# Substitutions in an antibody Fv against a Cro/CI family regulator

The surface covered by this Fv was a largely helical patch, rich in alanine and leucine and edged by acidic side chains and a C-terminal tail. It belonged to a Cro/CI family transcriptional regulator from Pseudomonadota, or possibly one domain of it.

Target sequence: MNEAINSAATAAGGQSALARLLGIKPPTVNQWVKGTRAVPARFCPDIEAATGVPCEELRPDVNWAVLRGGRGVGHD

Starting Fv: VH: QVQLQESGPGLVKPSQTLSLTCSFSGFSLSSKYSLWGWIRQPSGKGLEWLAYIQYVDLKVYNPSLKSRLTISKDTSKNQVSLKITSVTAADTAVYFCARGGGNYFDYWGQGTLVTVSS VL: DIQMTQSTSSLSASVGDRVTITCRASQRISKMLAWYQQKPGKAVKLLIYYASTLQSGVPSRFSGSGSGTDYTLTISSLQQEDFATYFCQQNYNQPWTFGQGTKLEIK

Computed backbone of the complex, before any changes:
């Protein structure tokens, strides 16, 4: 189970609500939560923007420093 | 520069409908994943979240007030509105609009006082 | 609903003090917690989100920590402008709820 994406889904109001926010189908979010598929790195900024769960928690194996400008975190 | 401004009636009689408008500048209501919400604070009390609306028109209401609340947005005017029906003295509060992303509110208005009184 | 409890309603301190404000959730909230500062006549200001991430433009003397149900806001060296009321908010599950607030007063 991927706890970070599960928390994101809960914060959005459930897996179906998160899927709606992202413009994707609920089975895709379910696969991420169960851990049968990794959260794609390209979705992490969108998930963070939608739910507040950081990219670093969603995909800790990815270098997010470029997204952060090398320092500090802004949402816009 | 991001700015939010609440507009409301100041005084409302019991049983009437309270209407509030929030005008935004410095960002767009259509910004992806943004949300806009209403929070109130009765005098000397804590903050109570009322509702928010997402950029995809997903609306969420505080369940304790849900039957009396309506939130809407007008993207062409950069405005978000809240209506509260059947008001009582318990609805007297300072009402804040706020903008957020990630389910927390990073920009708030200064608030507008609404008093419900005969 | 998730209840957020700030056990201290009022706290007195002096400029230069280290101050800690606590917040407890009625269930685990997976660090989905924000801290806000409220001063009379001013817009509410977001200080910290995701329990420990400092909002842009907020002085580094503010920090947040915690996990599970127990969270804290720390001001490492209190300044004159920090006297205010501080609220926590969970954004883990709807409806989003706030703590009752902790008023930080000058001693």
């Amino acid at each position: 189970m991927n706890e970070a994406i599960n928390s994101a889904a809960t914060a959005a109001g459930g897996q179906s609500a998160l899927a709606r926010l992202l413009g994707i189908k609920p089975p895709t979010v379910n696969q991420w939560v169960k851990g049968t598929r990794a959260v794609p790195a390209r979705f992490c900024p969108d998930i963070e923007a939608a739910t507040g769960v950081p990219c670093e928690e969603l995909r800790p194996d990815v270098n997010w420093a470029v997204l952060r400008g090398g320092r500090g975190v802004g949402h816009d | 520069q991001v700015q939010l401004q609440e507009s409301g009636p100041g005084l409302v009689k019991p049983s009437q409908t309270l209407s509030l408008t929030c005008s935004f500048s410095g960002f767009s209501l259509s910004s992806k994943y943004s949300l806009w919400g209403w929070i109130r604070q009765p005098s000397g009390k804590g903050l109570e979240w009322l509702a928010y609306i997402q950029y995809v028109d997903l609306k969420v209401y505080n369940p304790s007030l849900k039957s009396r609340l309506t939130i809407s947005k007008d993207t062409s005017k950069n405005q978000v509105s809240l209506k509260i029906t059947s008001v009582t003295a318990a609805d007297t509060a300072v009402y804040f609009c706020a903008r957020g992303g990630g389910n927390y509110f990073d920009y708030w208005g200064q608030g507008t006082l609404v008093t419900v009184s005969s | 609903d998730i209840q957020m409890t700030q056990s201290t309603s009022s706290l007195s301190a002096s400029v230069g003090d280290r101050v800690t404000i606590t917040c407890r959730a009625s269930q685990r909230i997976s660090k989905m917690l924000a801290w806000y500062q409220q001063k009379p006549g001013k817009a509410v200001k977001l200080l910290i989100y995701y329990a420990s991430t400092l909002q842009s433009g907020v002085p580094s003397r503010f920090s947040g920590s915690g996990s599970g149900t127990d969270y804290t806001l720390t001001i490492s060296s209190l300044q004159q402008e920090d006297f205010a009321t501080y609220f926590c908010q969970q954004n883990y599950n709807q409806p989003w709820t706030f703590g009752q607030g902790t008023k930080l007063e000058i001693k």

Binder residues carry H: or L: for the heavy or light chain, target residues have no prefix, and numbering is sequential along each chain. Every structure and outcome here was computed, and none was measured.

At the start, H:Tyr33 lay against Leu22, Asp46, Ala49 and Ala50, while H:Tyr55 and H:Gly102 hydrogen-bonded to the backbones of Leu21 and Ala49, respectively. L:Met32 covered Ser7, Ala11 and Val53, and L:Tyr50 rested on Val53, Pro54 and Glu57. Each mutant was compared with its parent, the best design up to that point.

## 1. H:p.Gly101Arg/L:p.Tyr92His

The mutant H:p.Gly101Arg/L:p.Tyr92His ranked higher than the starting Fv and became the parent. In CDR-H3, glycine had only grazed Ala49, whereas arginine reached the target's tail, lying against Gly74 and hydrogen-bonding to the His75 backbone. In CDR-L3, tyrosine's packing on Ser7 and Thr10 gave way to a main-chain hydrogen bond between L:His92 and Ala11. H:Phe27 also met Asp76, and L:Tyr49 met Val73. A better hold on the tail may have helped, although neither substitution was tested alone.

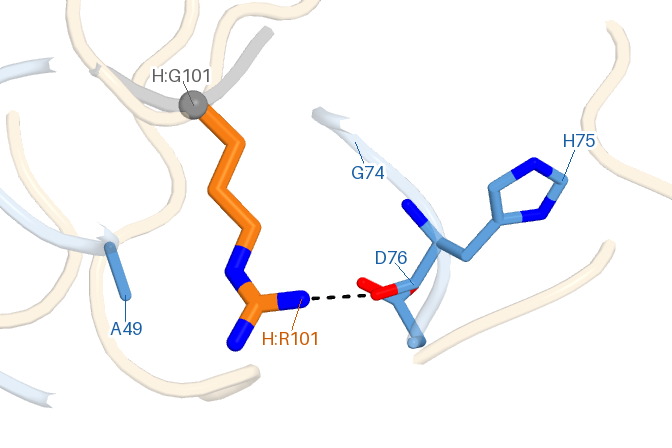
H:p.Gly101Arg is shown near Ala49, Gly74, His75 and Asp76, with the old side chain gray, the new one orange and target residues blue. Here and below, any dashes link polar atoms that lie close in one sampled model; the text follows the consensus of the predictions, so the two can differ.

## 2. H:p.Tyr52Phe/L:p.Tyr50Asp

Predicted binding was far weaker with H:p.Tyr52Phe/L:p.Tyr50Asp, and the parent stayed. The L:Tyr50 ring had covered Pro54 and Glu57, but the Fv now sat in a different pose, with the aspartate just brushing Met1. H:Phe52 packed on Thr10, where tyrosine had skimmed Ala12. Replacing a ring with a carboxylate beside Glu57 plausibly cost packing and added repulsion, though the missing heavy-chain hydroxyl may also have mattered.

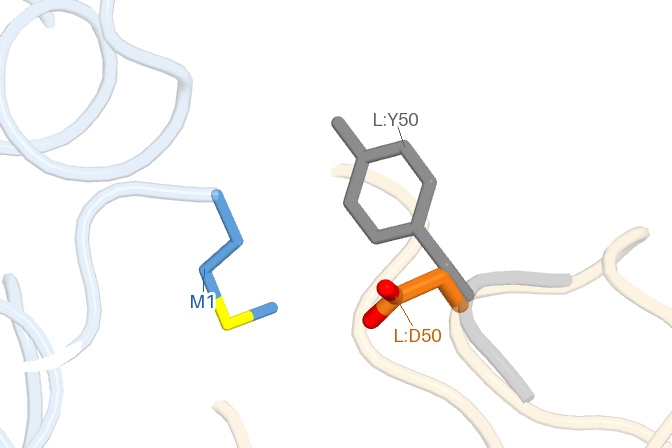
L:p.Tyr50Asp is shown with target Met1, the parent superimposed on the mutant's pose.

## 3. H:p.Asn103Leu/L:p.Tyr50Trp

H:p.Asn103Leu/L:p.Tyr50Trp ranked about level with the parent and was not kept. Leucine gave up asparagine's hydrogen bond to the Thr51 backbone but lay against Thr51 and Ala11. Tryptophan retained Pro54 and Glu57 and added Val53. Meanwhile, L:Met32 lost Val53, L:Tyr49 lost Val73, and H:Arg101 lost its bond to His75. The larger ring seemed to fit, with gains and losses roughly cancelling.

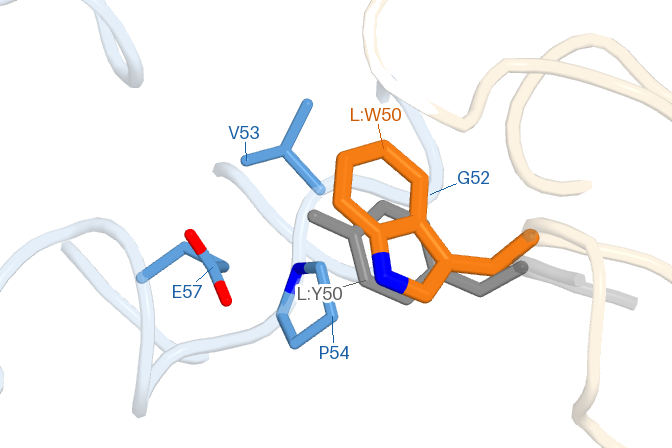
L:p.Tyr50Trp is shown beside target Gly52, Val53, Pro54 and Glu57.

## 4. H:p.Asp106His/L:p.Met32Arg

With H:p.Asp106His/L:p.Met32Arg, the design ranked lower and was set aside. Heavy position 106 stayed at the fringe of the tail. L:Arg32 hydrogen-bonded to Ser7 but lost methionine's packing across Ser7, Ala11 and Val53. That mostly nonpolar patch probably suited a flexible hydrophobic side chain better than a charged one.

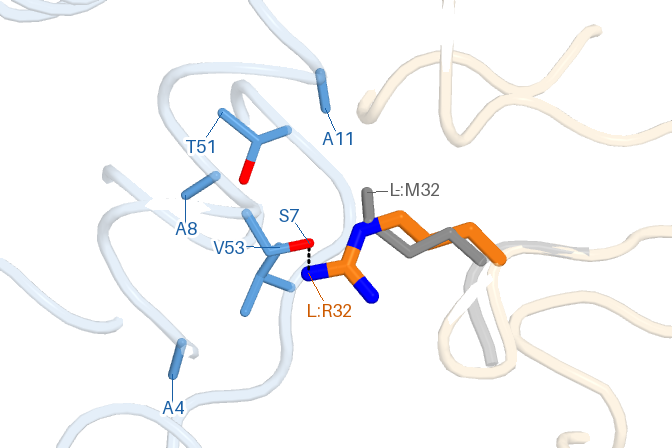
L:p.Met32Arg is shown among target residues including Ser7, Ala11 and Val53.

## 5. L:p.Tyr49Arg/L:p.Ser56Pro

L:p.Tyr49Arg/L:p.Ser56Pro strengthened predicted binding, and both substitutions were carried forward. The contacts did not explain the gain. At framework position 49, tyrosine's packing on Val73 was replaced by an arginine close to the like-charged Arg68, and H:Arg101 lost its hydrogen bond to His75. Neither serine nor proline at light position 56 made a lasting contact. Proline may have stiffened CDR-L2, but that remained conjecture.

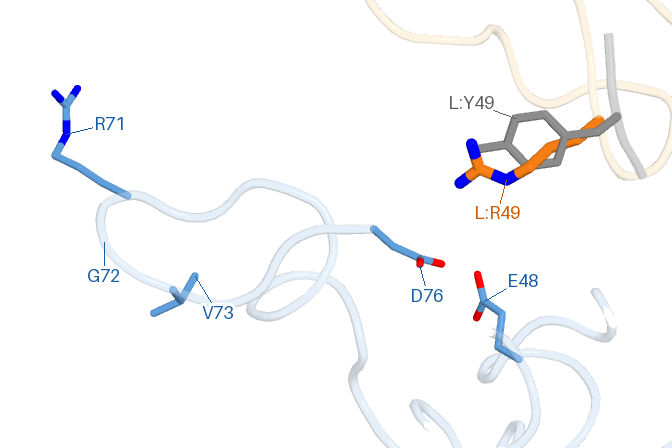
L:p.Tyr49Arg is shown with target Glu48, Arg71, Gly72, Val73 and Asp76.

## 6. H:p.Leu58Lys/H:p.Arg101Tyr

The ranking hardly moved for H:p.Leu58Lys/H:p.Arg101Tyr, so the parent was retained. H:Leu58 had rested on Ala17, Arg20 and Leu21, whereas lysine only brushed Ala12 and Ala17, and H:Gln54 slipped off Leu21. H:Tyr101 settled against Ala49, which the parent's arginine had scarcely reached. Better packing in CDR-H3 may have offset the loss in CDR-H2.

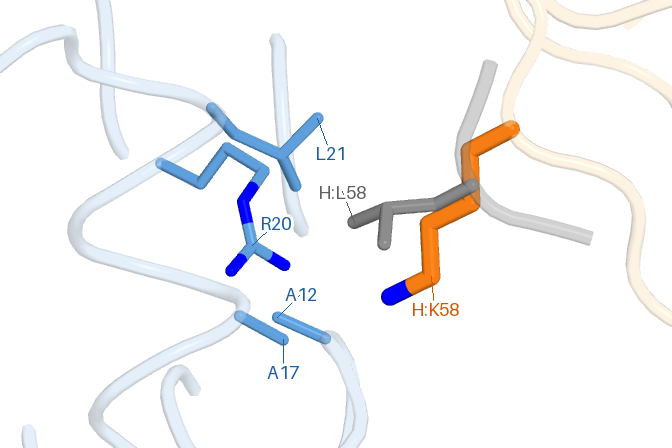
H:p.Leu58Lys is shown near target Ala12, Ala17, Arg20 and Leu21.

## 7. H:p.Tyr55Glu/H:p.Val56Ala

Predicted binding was essentially unchanged by H:p.Tyr55Glu/H:p.Val56Ala, which was not adopted. H:Tyr55 had packed and hydrogen-bonded at Leu21, as H:Val56 had at Arg20. Neither replacement held a steady contact, and H:Gln54 and H:Leu58 lost Leu21 and Arg20, respectively. No new contact accounted for this tolerance, so this edge of CDR-H2 perhaps contributed less than its appearance suggested.

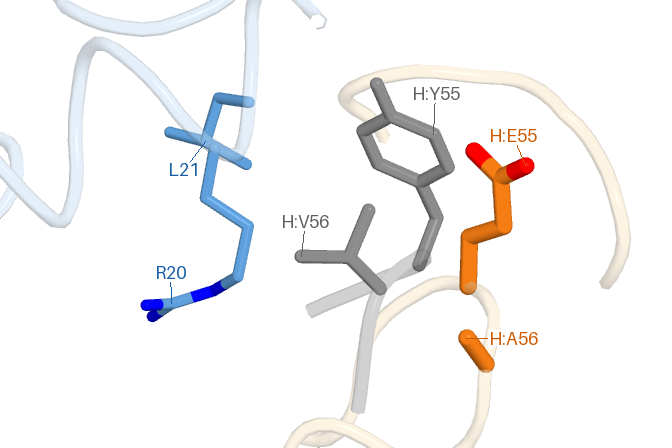
H:p.Tyr55Glu/H:p.Val56Ala is shown beside target Arg20 and Leu21.

## 8. L:p.Ser30Gln/L:p.Met32Ser

The CDR-L1 mutant L:p.Ser30Gln/L:p.Met32Ser ranked below the parent and was dropped. Position 30 only skimmed Ser7 with either side chain. Methionine at position 32 had reached Val53, while the short, polar serine made no stable contact. As in mutant 4, lost nonpolar packing was the likeliest cause.

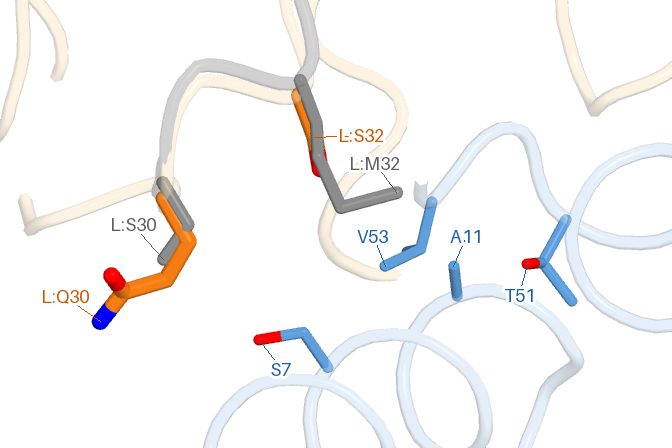
L:p.Ser30Gln/L:p.Met32Ser is shown with target Ser7, Ala11, Thr51 and Val53.

## 9. L:p.Met32His/L:p.Tyr50His

Introducing L:p.Met32His/L:p.Tyr50His weakened predicted binding, leaving the parent in place. L:His32 packed against Ser7 and hydrogen-bonded to it, but gave up Val53. L:His50 kept tyrosine's contacts with Pro54 and Glu57 and added a hydrogen bond to the latter. Such bonds must compete with water, and they may not have repaid the loss of methionine on Val53.

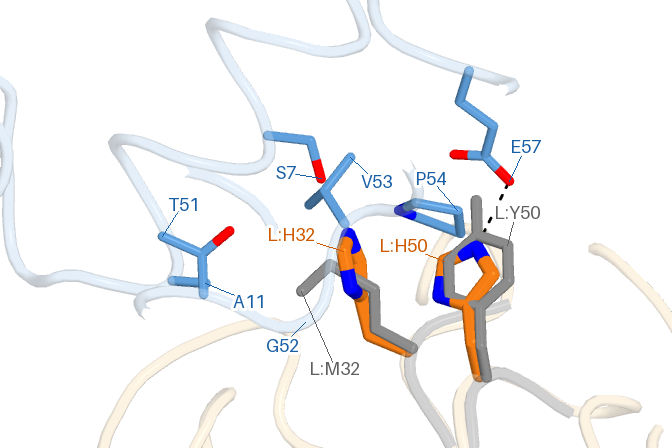
L:p.Met32His/L:p.Tyr50His is shown among target residues including Ser7, Val53, Pro54 and Glu57.

## 10. H:p.Leu58Gln/L:p.Arg49Tyr

H:p.Leu58Gln/L:p.Arg49Tyr, which restored the original framework tyrosine, ranked lower and was discarded. Glutamine traded leucine's packing on Ala17, Arg20 and Leu21 for a hydrogen bond to Arg20, and H:Gln54 lost Leu21. Tyrosine removed the like-charge pairing with Arg68 but only grazed Glu48, Arg71 and Val73. Because losing H:Leu58 had been tolerated in mutant 6, the reversion may have contributed, though neither mutant isolated the effect.

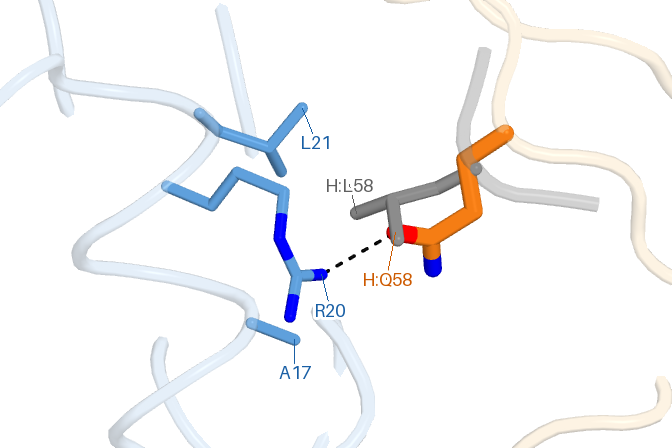
H:p.Leu58Gln is shown next to target Ala17, Arg20 and Leu21.

## 11. H:p.Asp57Gly/H:p.Gly102Asp

H:p.Asp57Gly/H:p.Gly102Asp ranked far below the parent and went no further. The mutant could not be placed reliably on the target, so its contacts were unknown. In the parent, H:Asp57 had barely reached Arg20, while H:Gly102 bonded backbone to backbone with Ala49. So close an approach probably left little room for a carboxylate, especially near Glu48, although the new glycine could also have loosened CDR-H2.

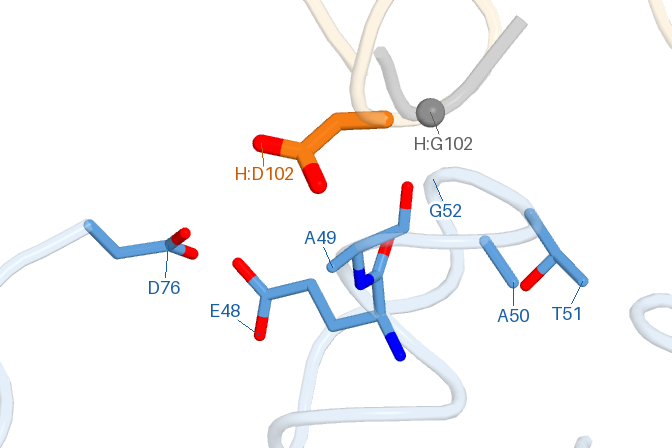
H:p.Gly102Asp is shown near target Glu48, Ala49 and Ala50, the mutant superimposed on the parent's pose.

## 12. H:p.Leu35Val/H:p.Asp106Gln/L:p.Trp96Thr

Stronger predicted binding made H:p.Leu35Val/H:p.Asp106Gln/L:p.Trp96Thr the new parent. Neither heavy-chain position held a steady target contact before or after, and threonine lost tryptophan's faint touch on Ala11. Direct contacts therefore offered no explanation. These positions typically lie near the junction of the variable domains, so the substitutions may have adjusted how the loops were supported.

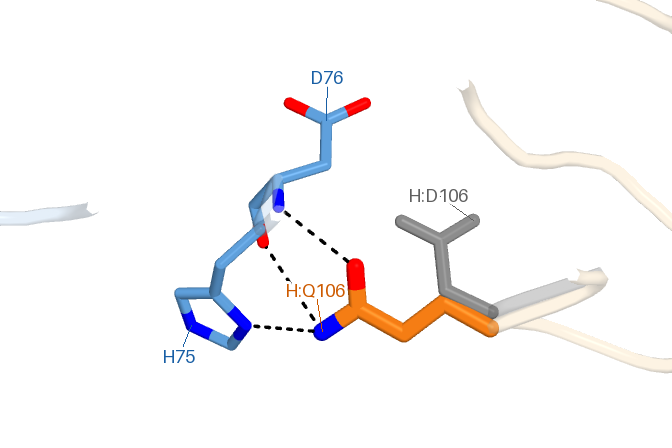
H:p.Asp106Gln is shown with target His75 and Asp76.

## 13. H:p.Phe27Leu/H:p.Arg99Glu/H:p.Gly102Ser

Predicted binding became much weaker with H:p.Phe27Leu/H:p.Arg99Glu/H:p.Gly102Ser, and the parent stood. The terminal Asp76 lost both its packing with H:Phe27 and its salt bridge to H:Arg99, where a glutamate would be expected to repel it. H:Ser102 bonded to the backbone of Ala50 instead of Ala49. H:Arg101 took up Ala49 and H:Asn103 bonded to Thr51, but H:Tyr33 lost Leu22 and H:Tyr55 lost Leu21. Both the released tail and the altered CDR-H3 register could have been costly.

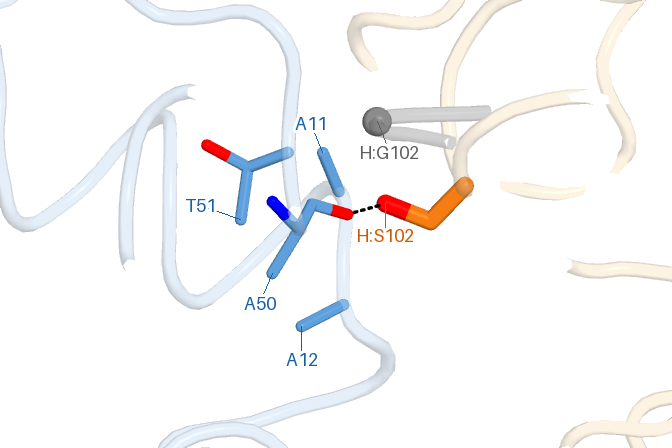
H:p.Gly102Ser is shown with target Ala11, Ala12, Ala50 and Thr51, the parent superimposed on the mutant's pose.

## 14. H:p.Arg101Trp/H:p.Tyr104Asn/H:p.Gln106Tyr

H:p.Arg101Trp/H:p.Tyr104Asn/H:p.Gln106Tyr roughly tied with the parent and did not replace it. Tryptophan lay against Gly74, where arginine had only skirted Ala49 and the tail. Position 104 lost a glancing contact with Gly52, and position 106 remained unengaged. H:Ser31 gained a hydrogen bond to Asp76 as H:Tyr33 lost its bond to Asp46, apparently an even exchange.

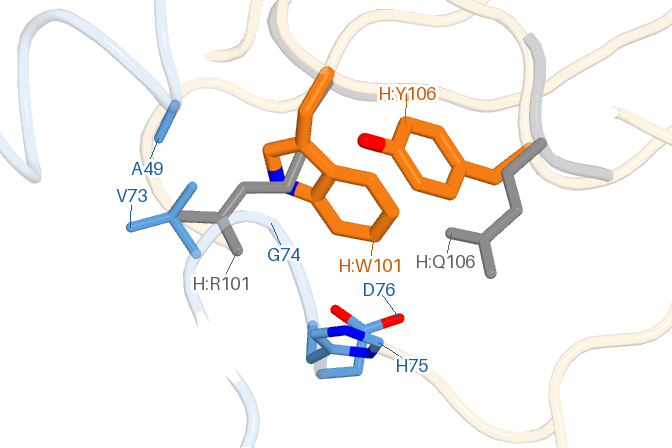
H:p.Arg101Trp/H:p.Gln106Tyr is shown with target Ala49 and Val73 through Asp76.

## 15. L:p.Lys31Tyr/L:p.Asn93His

The mutant L:p.Lys31Tyr/L:p.Asn93His ranked much lower and was not retained. L:Lys31 had lightly touched Glu57, but tyrosine lay against Arg20 in a shifted pose. L:His93 lost asparagine's marginal contact with Thr10. Also gone were the bond from H:Tyr33 to Asp46 and the packing of H:Tyr55 on Leu21 and L:Met32 on Ser7. The penalty probably reflected this wider displacement more than the faint contacts replaced.

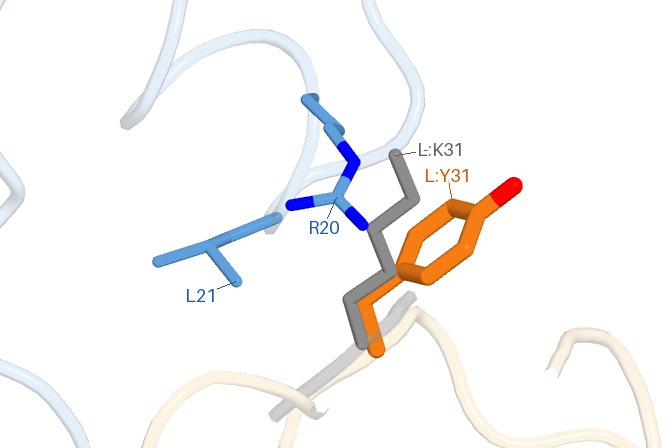
L:p.Lys31Tyr is shown with target Arg20 and Leu21, the parent superimposed on the mutant's pose.

## The resulting design and the target's preferences

Mutant 12 was the best design and ranked far above the starting Fv. It carried H:p.Leu35Val/H:p.Gly101Arg/H:p.Asp106Gln and L:p.Tyr49Arg/L:p.Ser56Pro/L:p.Tyr92His/L:p.Trp96Thr.

Final Fv: VH: QVQLQESGPGLVKPSQTLSLTCSFSGFSLSSKYSVWGWIRQPSGKGLEWLAYIQYVDLKVYNPSLKSRLTISKDTSKNQVSLKITSVTAADTAVYFCARGRGNYFQYWGQGTLVTVSS VL: DIQMTQSTSSLSASVGDRVTITCRASQRISKMLAWYQQKPGKAVKLLIRYASTLQPGVPSRFSGSGSGTDYTLTISSLQQEDFATYFCQQNHNQPTTFGQGTKLEIK

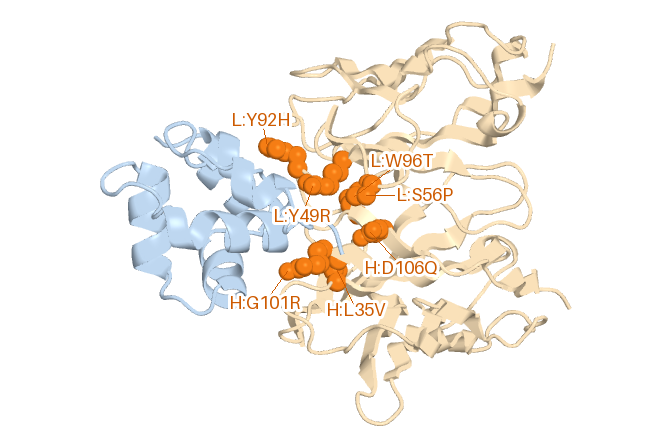
The whole final complex is shown with the target pale blue, the binder pale orange and side chains that differ from the start as orange spheres.

In this confidently modelled interface, H:Tyr33 covered Leu22, Asp46, Ala49 and Ala50, while L:His92 and L:Gln94 bonded to the backbone at Ala11 and Ala12. L:Arg49 formed a salt bridge with Glu48, a possible benefit that had not been evident when it was introduced.

Although substitutions were always tested in groups, the predictions favored nonpolar packing on the helical face: methionine at light position 32 for Ala11 and Val53, and tyrosine or tryptophan at light position 50 over Pro54 and Glu57. H:Tyr33 looked central but was never varied. They also favored glycine at heavy position 102 for a close backbone approach to Ala49, H:Phe27 and H:Arg99 around Asp76, and a positive charge near Glu48. Heavy positions 55, 56 and 101 appeared more permissive. The changes to avoid, by these predictions, were polar replacements for L:Met32, new carboxylates facing Glu48, Glu57 or Asp76, and rim substitutions that displaced the whole pose.